Nanobody substitutions against a bacterial NifB/NifX-related protein

The surface covered by this nanobody was a patch of loops, helix ends and a strand edge, where charged side chains lay among exposed backbone and a few hydrophobic groups. It belonged to a bacterial protein related to the nitrogenase molybdenum-iron cofactor biosynthesis proteins NifB and NifX. All the structures and binding effects described here were inferred by computation, and none was observed in an experiment.

Target sequence: MKIAIPLVHGKLSQHFGHCEEFVLLEIGADNKSIAGKSLHQPPAHEPGVLPRWLGELGADVIIAGGMGRRAQDLFTDNGIKVVVGAAAEAPEKLVTDYLQNTLVVGENYCDH

Starting nanobody: QVQLVETGGGLVQPGGSLRLSCTASGFTSTSHKETWYRQAPGKQRELVAVIWLLGNDTNYTDSVRGRFTISRDNTKNMVYLQMNSLKPEDTAVYYCNVNRDGSWGQGTQVTVSS

Structure prediction before any mutation:
């Protein structure tokens, strides 16, 4: 399992389309621990490009601050679960909390 | 080596129902995601439904939302796709997959025709 997080200054970017990079955290075979980490430069911001690109990198989950419904549907079509409302925290903390089912999320401000 | 077997396809009239089943074996890692895809002739394979086993969440492509239900029987290690209110546009070969495994089964044909 791989979990993608958009980053700015080493923390979750509140807007997934305005990030400096994406981190992919690889989860161990037990689905409980972080086994690896890779950093990726996103392609150009065009409709459907990010979900397809992350799907090709093998992302299974994206943790984001805000995301509109159309973008969420495009991630789903690429087999990526969307977690919205996450705070600007370090990616390892967000993923550890997600795996332990203790990740606290706020409202998705793009949910209109 | 992953082995996938899809069953339950057939010929059905519009508005009918079918239940597809999937058996998967040969994994080296714990399953965390199980997915149904479909491929119509001359079209690309598309995601239909997905179940994430961590948190037991489900999601669907828009064209099947409200008509199809993905589910899992943990005691039998089986994945199902209940398809209701079938339309001619649902005609395709249906495939299951576990995680993002690159191996595919033969699939099961679903044909919706009057």
């Amino acid at each position: 399992m791989k979990i993608a997080i958009p980053l700015v200054h080493g923390k979750l970017s509140q807007h997934f389309g305005h990030c400096e990079e994406f981190v992919l955290l690889e989860i161990g075979a037990d689905n409980k621990s972080i086994a690896g980490k890779s950093l990726h430069q996103p392609p150009a911001h065009e409709p459907g490009v990010l979900p397809r690109w992350l799907g090709e990198l093998g992302a299974d989950v994206i943790i984001a601050g805000g995301m509109g419904r159309r973008a969420q549907d495009l991630f789903t079509d690429n087999g990526i679960k969307v977690v919205v409302g996450a705070a600007a925290e370090a990616p390892e903390k967000l993923v550890t909390d997600y795996l332990q089912n203790t990740l606290v999320v706020g409202e998705n401000y793009c949910d209109h | 080596q992953v082995q996938l077997v899809e069953t339950g396809g057939g010929l059905v009239q519009p508005g009918g129902s079918l239940r597809l089943s999937c058996t998967a074996s040969g994994f080296t890692s714990t399953s965390h995601k199980e997915t149904w895809y479909r491929q119509a002739p001359g079209k690309q394979r598309e995601l239909v439904a997905v179940i994430w086993l961590l948190g037991n969440d489900t999601n669907y492509t828009d064209s099947v939302r409200g008509r199809f239900t993905i589910s899992r029987d943990n005691t039998k290690n089986m994945v199902y796709l209940q398809m209701n209110s079938l339309k001619p546009e649902d005609t395709a070969v249906y495939y299951c997959n576990v995680n993002r495994d690159g191996s595919w089964g033969q699939g099961t044909q679903v044909t919706v025709s009057s």

Numbering runs sequentially along each chain and follows no antibody scheme. In the starting model, the binder's Lys33 (CDR1) and Arg100 (CDR3) formed salt bridges with target Asp60 and hydrogen bonds to nearby backbone. In CDR2, Trp52 lay against target Ile80 and Lys81, and Asp57 paired with that lysine. Framework residues Leu47 and Thr61 met target Asp77.

The first step put valine in place of both Ser31 and Leu54, asparagine in place of Asp57 and isoleucine in place of Arg100. Predicted affinity was far lower, and the variant could not be placed reliably on the target. Asp57 and Arg100 had supplied salt bridges to target Lys81 and Asp60, which neutral replacements could not form. That was a plausible cause, though the substitutions could not be judged separately.

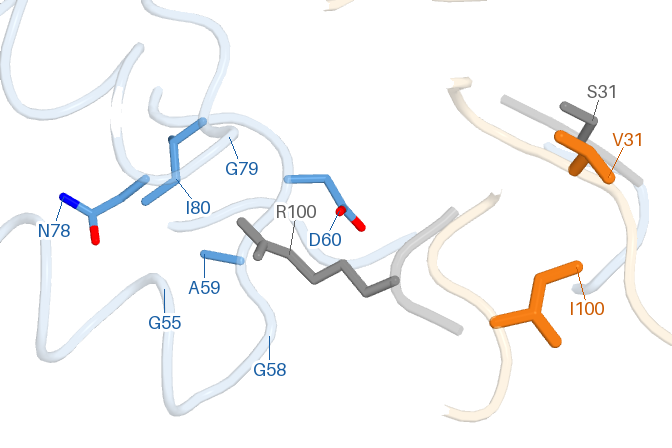
Ile100 and Val31 laid onto the earlier design's pose near target Gly58, Asp60 and Gly79, with old side chains gray, new ones orange and target residues blue. Only one of the repeated predictions is pictured each time, with dashes for its possible hydrogen bonds; the text goes by what most predictions agree on, which may be fewer bonds.

Returning to the starting design, the next step tried isoleucine in place of Leu54 and phenylalanine in place of Gly55, both in CDR2. The modelled interface improved, and this became the best design so far. Leu54 had rested on target Tyr98, whereas Ile54 met target Leu99. Phe55 lay against target Tyr98 and Asn101, where glycine had made no lasting contact, and the binder's Trp52 gained a hydrogen bond to the backbone of target Asp60. Covering a tyrosine with another ring made chemical sense, but the gain belonged to the pair.

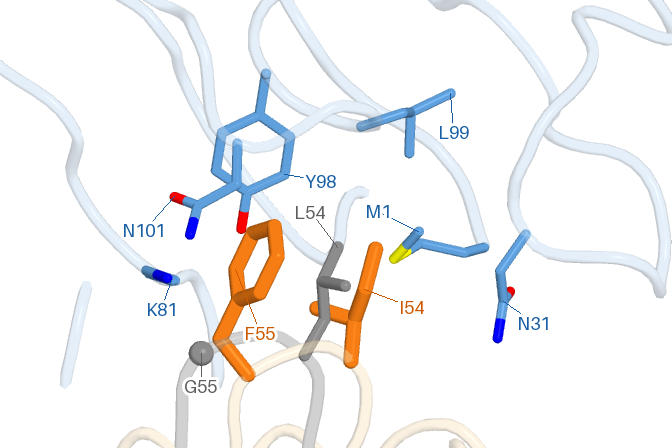
The substitutions to Ile54 and Phe55, with target Tyr98, Leu99 and Asn101.

Histidine in place of Asn59, in CDR2, was computed to be unfavorable. It kept asparagine's hydrogen bond and packing with target Thr76 and added a hydrogen bond to target Asp77. However, the binder's Thr61 lost its own bond to Asp77, and Arg100 lost its packing against target Gly58. The larger ring may have disturbed more than it contributed.

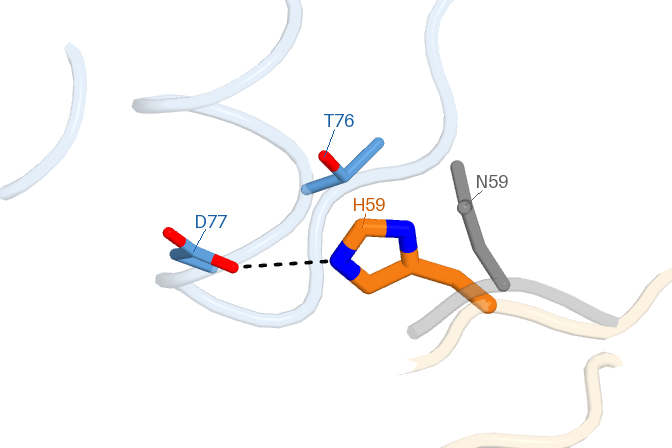
The substitution to His59, with target Thr76 and Asp77.

Next came tyrosine in place of His32, glycine in place of both Phe55 and Asn99, and serine in place of Asp101. This set was expected to hurt badly, and no dependable binding arrangement emerged. His32 had touched target Met1 and Asp60, and glycine could not replace the Phe55 ring. The binder's Asn99 and Asp101 had no stable target contacts, though they may have helped shape CDR3.

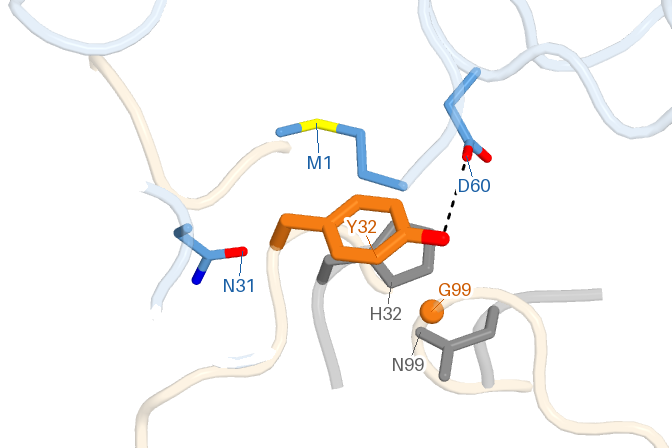
The substitutions to Tyr32 and Gly99, with target Met1, Asn31 and Asp60.

With phenylalanine in place of Arg100 as the only substitution, the modelled interface deteriorated sharply. Arginine had lain against target Gly55 and Gly58, hydrogen bonded to the backbone of target Ala59, Asn78 and Gly79, and paired with Asp60. Phenylalanine held no stable contact, and the binder's Phe55 shifted from target Asn101 toward Met1 and Val61. A site lined with backbone carbonyls and a carboxylate apparently needed a positively charged hydrogen bond donor.

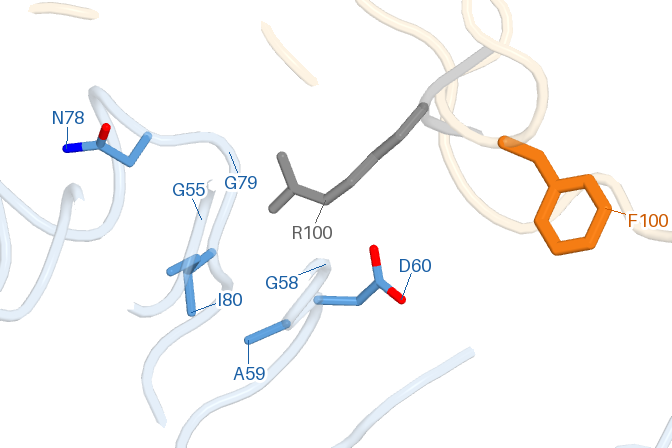
The substitution to Phe100, with target Gly58, Ala59, Asp60, Asn78 and Gly79.

Another step combined phenylalanine in place of His32, methionine in place of Lys33, histidine in place of Ile54 and serine in place of Phe55. Predicted affinity fell steeply, and the binder's position became uncertain. Neither Phe32 nor Met33 could reproduce the polar bonds their predecessors had made to target Asp60. Meanwhile, CDR2 gave up the hydrophobic side chains that had covered target Tyr98 and Leu99, so either region could have been responsible.

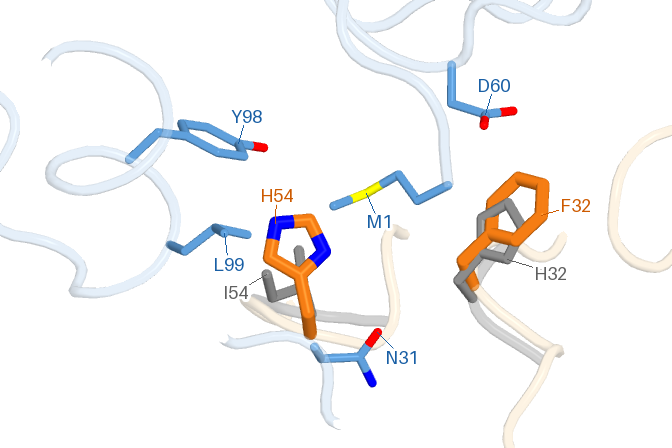
The substitutions to Phe32 and His54, with target Met1, Asp60, Tyr98 and Leu99.

Serine in place of Lys33, leucine in place of Phe55, alanine in place of Asn59 and tyrosine in place of Arg100 were together computed to be strongly unfavorable. No trustworthy model of the complex was obtained. Both positive partners of target Asp60 were gone, which seemed the likeliest explanation, although the side chains facing target Tyr98 and Thr76 had also changed.

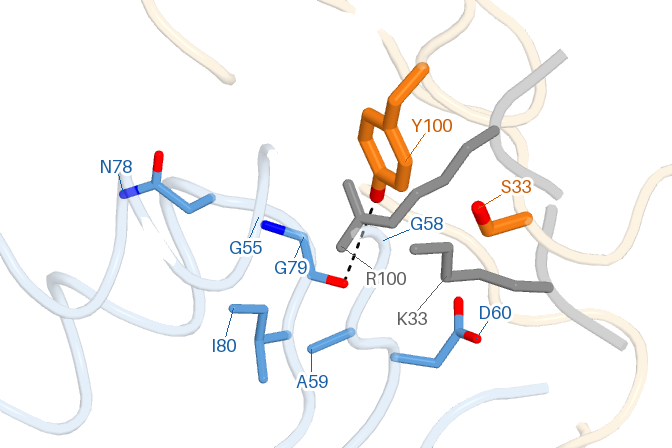
The substitutions to Tyr100 and Ser33, with target Ala59, Asp60, Asn78 and Gly79.

Aspartate in place of Gly102, in CDR3, was expected to help and was carried forward. Neither residue had a persistent contact with the target, so the contacts did not explain the gain. One possibility was that replacing a flexible glycine steadied the loop carrying Arg100.

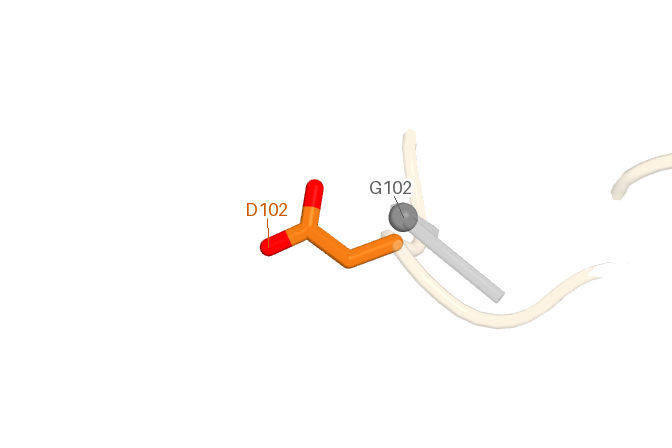
The substitution to Asp102, with no target residue close enough to be drawn.

On that background, leucine in place of Arg100 gave a much lower predicted affinity. Leucine only grazed target Asn78, replacing neither the salt bridge to Asp60 nor the backbone hydrogen bonds. The binder's Phe55 again moved toward target Met1 and Val61, and Asp57 lost its packing on target Lys81. An aliphatic side chain thus fared like an aromatic one, suggesting that arginine's polar tip helped position the whole binder.

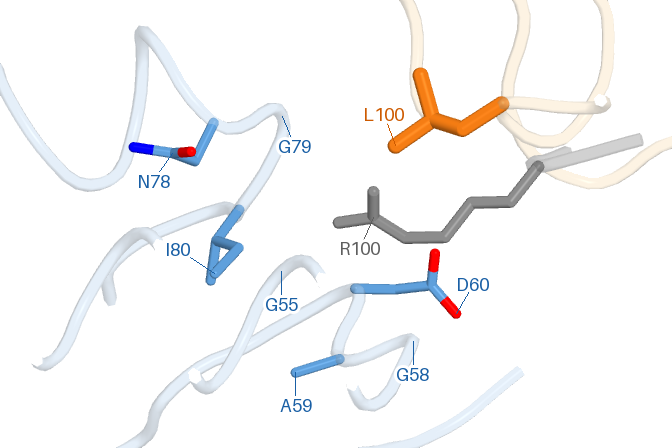
The substitution to Leu100, with target Gly58, Asp60, Asn78 and Gly79.

The modelled interface deteriorated with asparagine in place of Thr30 and tryptophan in place of Phe55. In CDR1, Asn30 touched target Ala29 but lacked threonine's hydrogen bond to its backbone. Trp55 reached the same target residues as phenylalanine, Tyr98 and Asn101, so its extra bulk found no new partner. The binder's Trp52 also lost its bond to the backbone of target Asp60. Either substitution could have caused the decline.

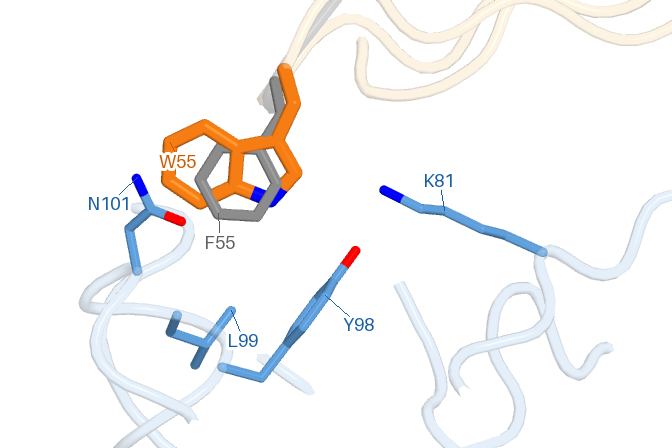
The substitution to Trp55, with target Lys81, Tyr98, Leu99 and Asn101.

Serine in place of Thr30 left predicted affinity essentially unchanged, and the best design so far kept its threonine. Serine made the same hydrogen bond to the backbone of target Ala29, suggesting that the hydroxyl did the work and the methyl group added little.

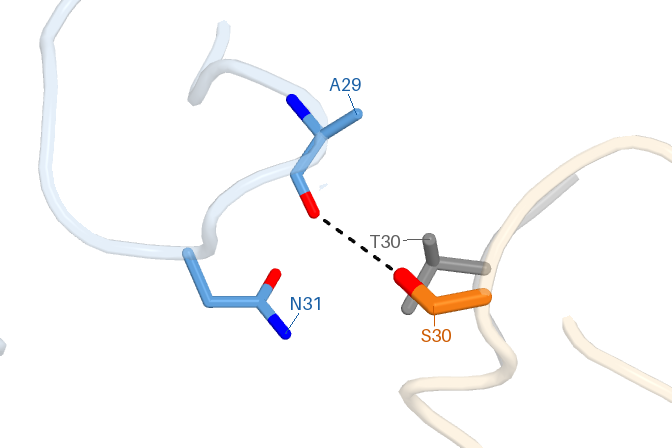
The substitution to Ser30, with target Ala29 and Asn31.

The following step put isoleucine in place of Ser31, tyrosine in place of His32, leucine in place of Ile54 and glycine in place of Asn59. Predicted affinity was higher, making this the best design so far. Tyr32 kept histidine's contact with target Met1 and its hydrogen bond to Asp60, while also packing against that aspartate. The binder's Trp52 gained contact with target Gly79.

The other positions showed less. Ile31, like serine, had no stable partner, Leu54 only brushed target Leu99 and its neighbors, and Gly59 gave up the hydrogen bond to target Thr76. Tyrosine was a plausible source of the gain, but it was not tested alone. Its earlier appearance in an unfavorable set had evidently said little about the residue itself.

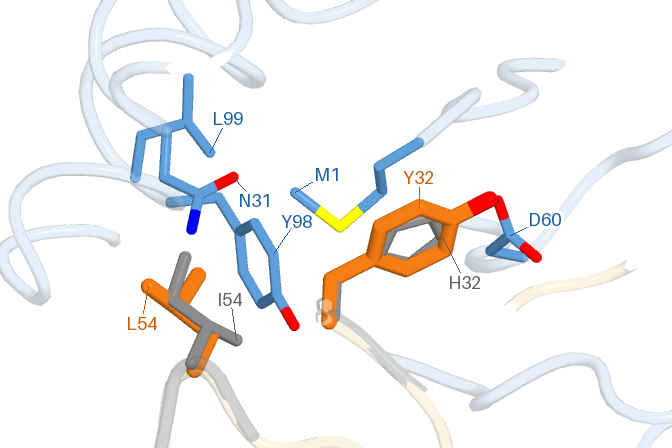
The substitutions to Tyr32 and Leu54, with target Met1, Asp60, Tyr98 and Leu99.

Arginine in place of Phe55, with glutamine in place of Asp57, was expected to hurt severely. Arg55 hydrogen bonded to target Asn101 but no longer covered Tyr98. Gln57 made a hydrogen bond to target Lys81 where aspartate had provided packing and a salt bridge. The binder's Trp52 also lost its bond to target Asp60 and its contact with Gly79. The new hydrogen bonds appeared to be poor compensation for a packed ring and a charge pair.

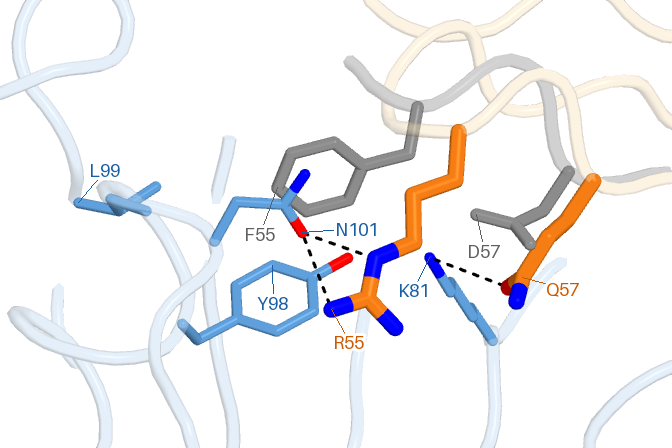
The substitutions to Arg55 and Gln57, with target Lys81, Tyr98 and Asn101.

A further step used serine in place of Ile31, glycine in place of both Phe55 and Asn56, and asparagine in place of Gly59. The modelled interface deteriorated greatly. Ser31 only skimmed target Asn31, and Asn59 regained packing on target Thr76, but neither glycine engaged the target. The binder's Leu47 left target Asp77, and Trp52 lost its contacts with Asp60 and Gly79. Removing the ring probably mattered, and adjacent glycines may also have loosened CDR2.

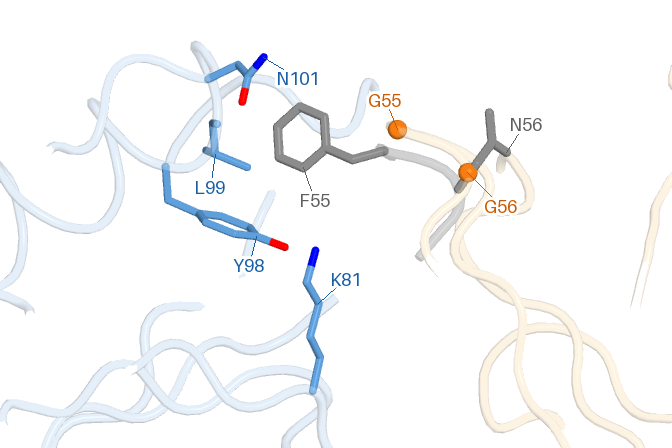
The substitutions to Gly55 and Gly56, with target Lys81, Tyr98 and Asn101.

Asparagine in place of Tyr32, leucine in place of Lys33, alanine in place of Trp52 and glutamine in place of Asp57 were computed to be highly unfavorable. The variant had no credible docked position. The set removed the rings covering target Met1 and the stretch from Gly79 to Lys81, along with salt bridges to Asp60 and Lys81, so no single loss could be blamed.

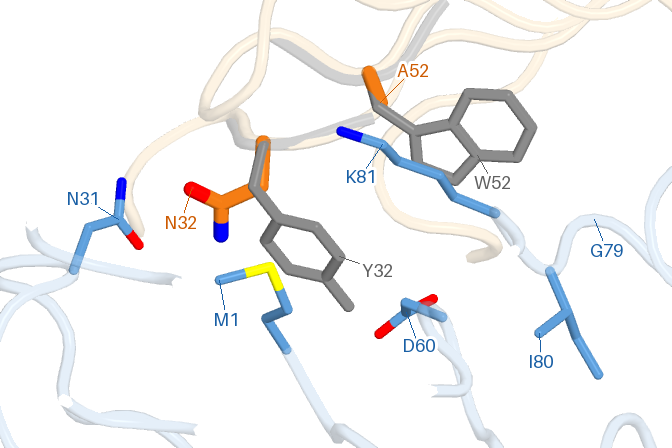
Ala52 and Asn32 laid onto the earlier design's pose, with target Met1, Asp60, Ile80 and Lys81.

Predicted affinity was lower with leucine in place of Tyr32. Leucine still touched target Met1 but neither packed against Asp60 nor hydrogen bonded to it. The binder's Thr30 and Trp52 also lost their bonds to the target backbone. Hydrophobic bulk alone seemed insufficient here, whereas tyrosine offered both a flat surface and a hydrogen bond donor.

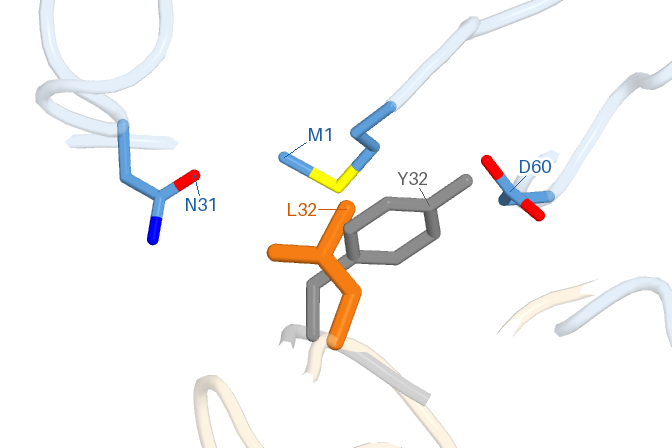
The substitution to Leu32, with target Met1, Asn31 and Asp60.

Asparagine in place of Lys33 and aspartate in place of Arg100 were expected to hurt greatly, and the model could not settle on a complex. Both original side chains had paired with target Asp60 and bonded to the backbone of Gly79. The substitutions removed those positive charges and introduced a negative one, which the acidic site would probably repel.

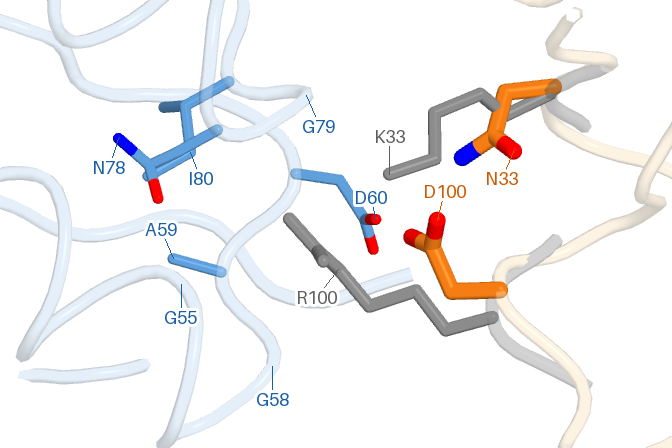
Asp100 and Asn33 laid onto the earlier design's pose, with target Asp60, Asn78 and Gly79.

Serine in place of Thr30, glycine in place of both Phe55 and Asn56, and asparagine in place of Gly59 gave a far lower predicted affinity. Asn59 recovered its hydrogen bond and packing with target Thr76, but the glycines had no lasting partners, and Ser30 now only brushed target Ala29 and Asn31. The binder's Trp52 touched target Asp60 without bonding to its backbone. Since Ser30 had been neutral alone, suspicion again fell on CDR2.

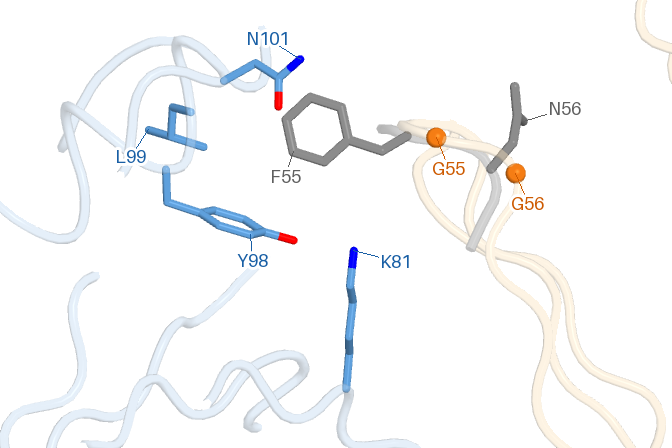
The substitutions to Gly55 and Gly56, with target Tyr98, Leu99 and Asn101.

Leucine in place of Phe55 was computed to be unfavorable. It kept contact with target Asn101 but lost Tyr98, while the binder's Trp52 lost its packing on target Gly79. This single substitution suggested that the flat ring covered the site better than a smaller, branched side chain.

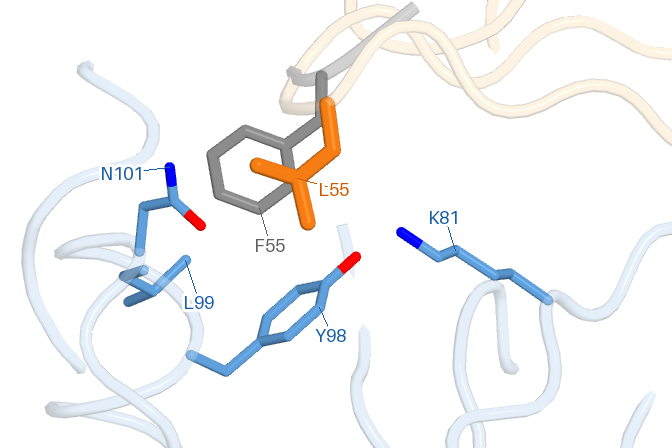
The substitution to Leu55, with target Lys81, Tyr98, Leu99 and Asn101.

The best design overall came from the step that introduced Ile31 and Tyr32 together. It differed from the start at Ile31, Tyr32, Phe55, Gly59 and Asp102, with position 54 back at leucine. Its predicted affinity was far higher than that of the start, and its interface was modelled with confidence.

Final nanobody: QVQLVETGGGLVQPGGSLRLSCTASGFTSTIYKETWYRQAPGKQRELVAVIWLLFNDTGYTDSVRGRFTISRDNTKNMVYLQMNSLKPEDTAVYYCNVNRDDSWGQGTQVTVSS

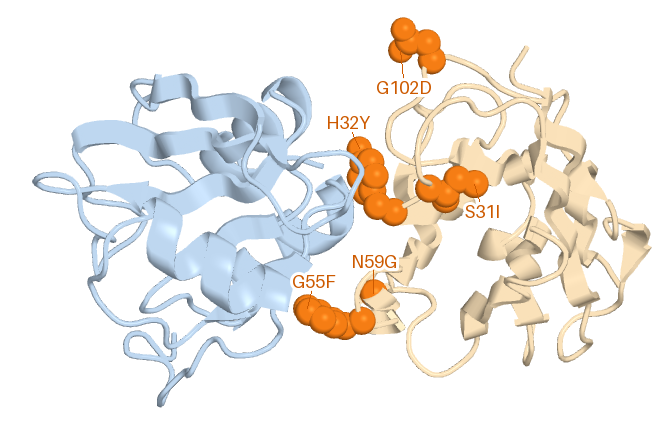
The whole final complex, with the target pale blue, the binder pale orange and side chains that differ from the start shown as orange spheres.

Above all, the predictions favored a binder that surrounded target Asp60 and the nearby backbone with positive charge and hydrogen bond donors. Arg100 had the clearest support, while Lys33 shared the site but was only replaced in groups. Position 32 preferred tyrosine to leucine, and position 55 preferred phenylalanine for covering target Tyr98 and Asn101. Trp52 and Asp57 provided a broad ring and a negative charge beside target Lys81, though neither was tested alone. Position 30 accepted either small hydroxyl side chain, position 59 could do without its bond to target Thr76, and Asp102 was favored without touching the target.

The predictions argued against hydrophobic or acidic replacements for Arg100, histidine at position 59, and combinations that removed the ring at position 55 or the positive partners of target Asp60.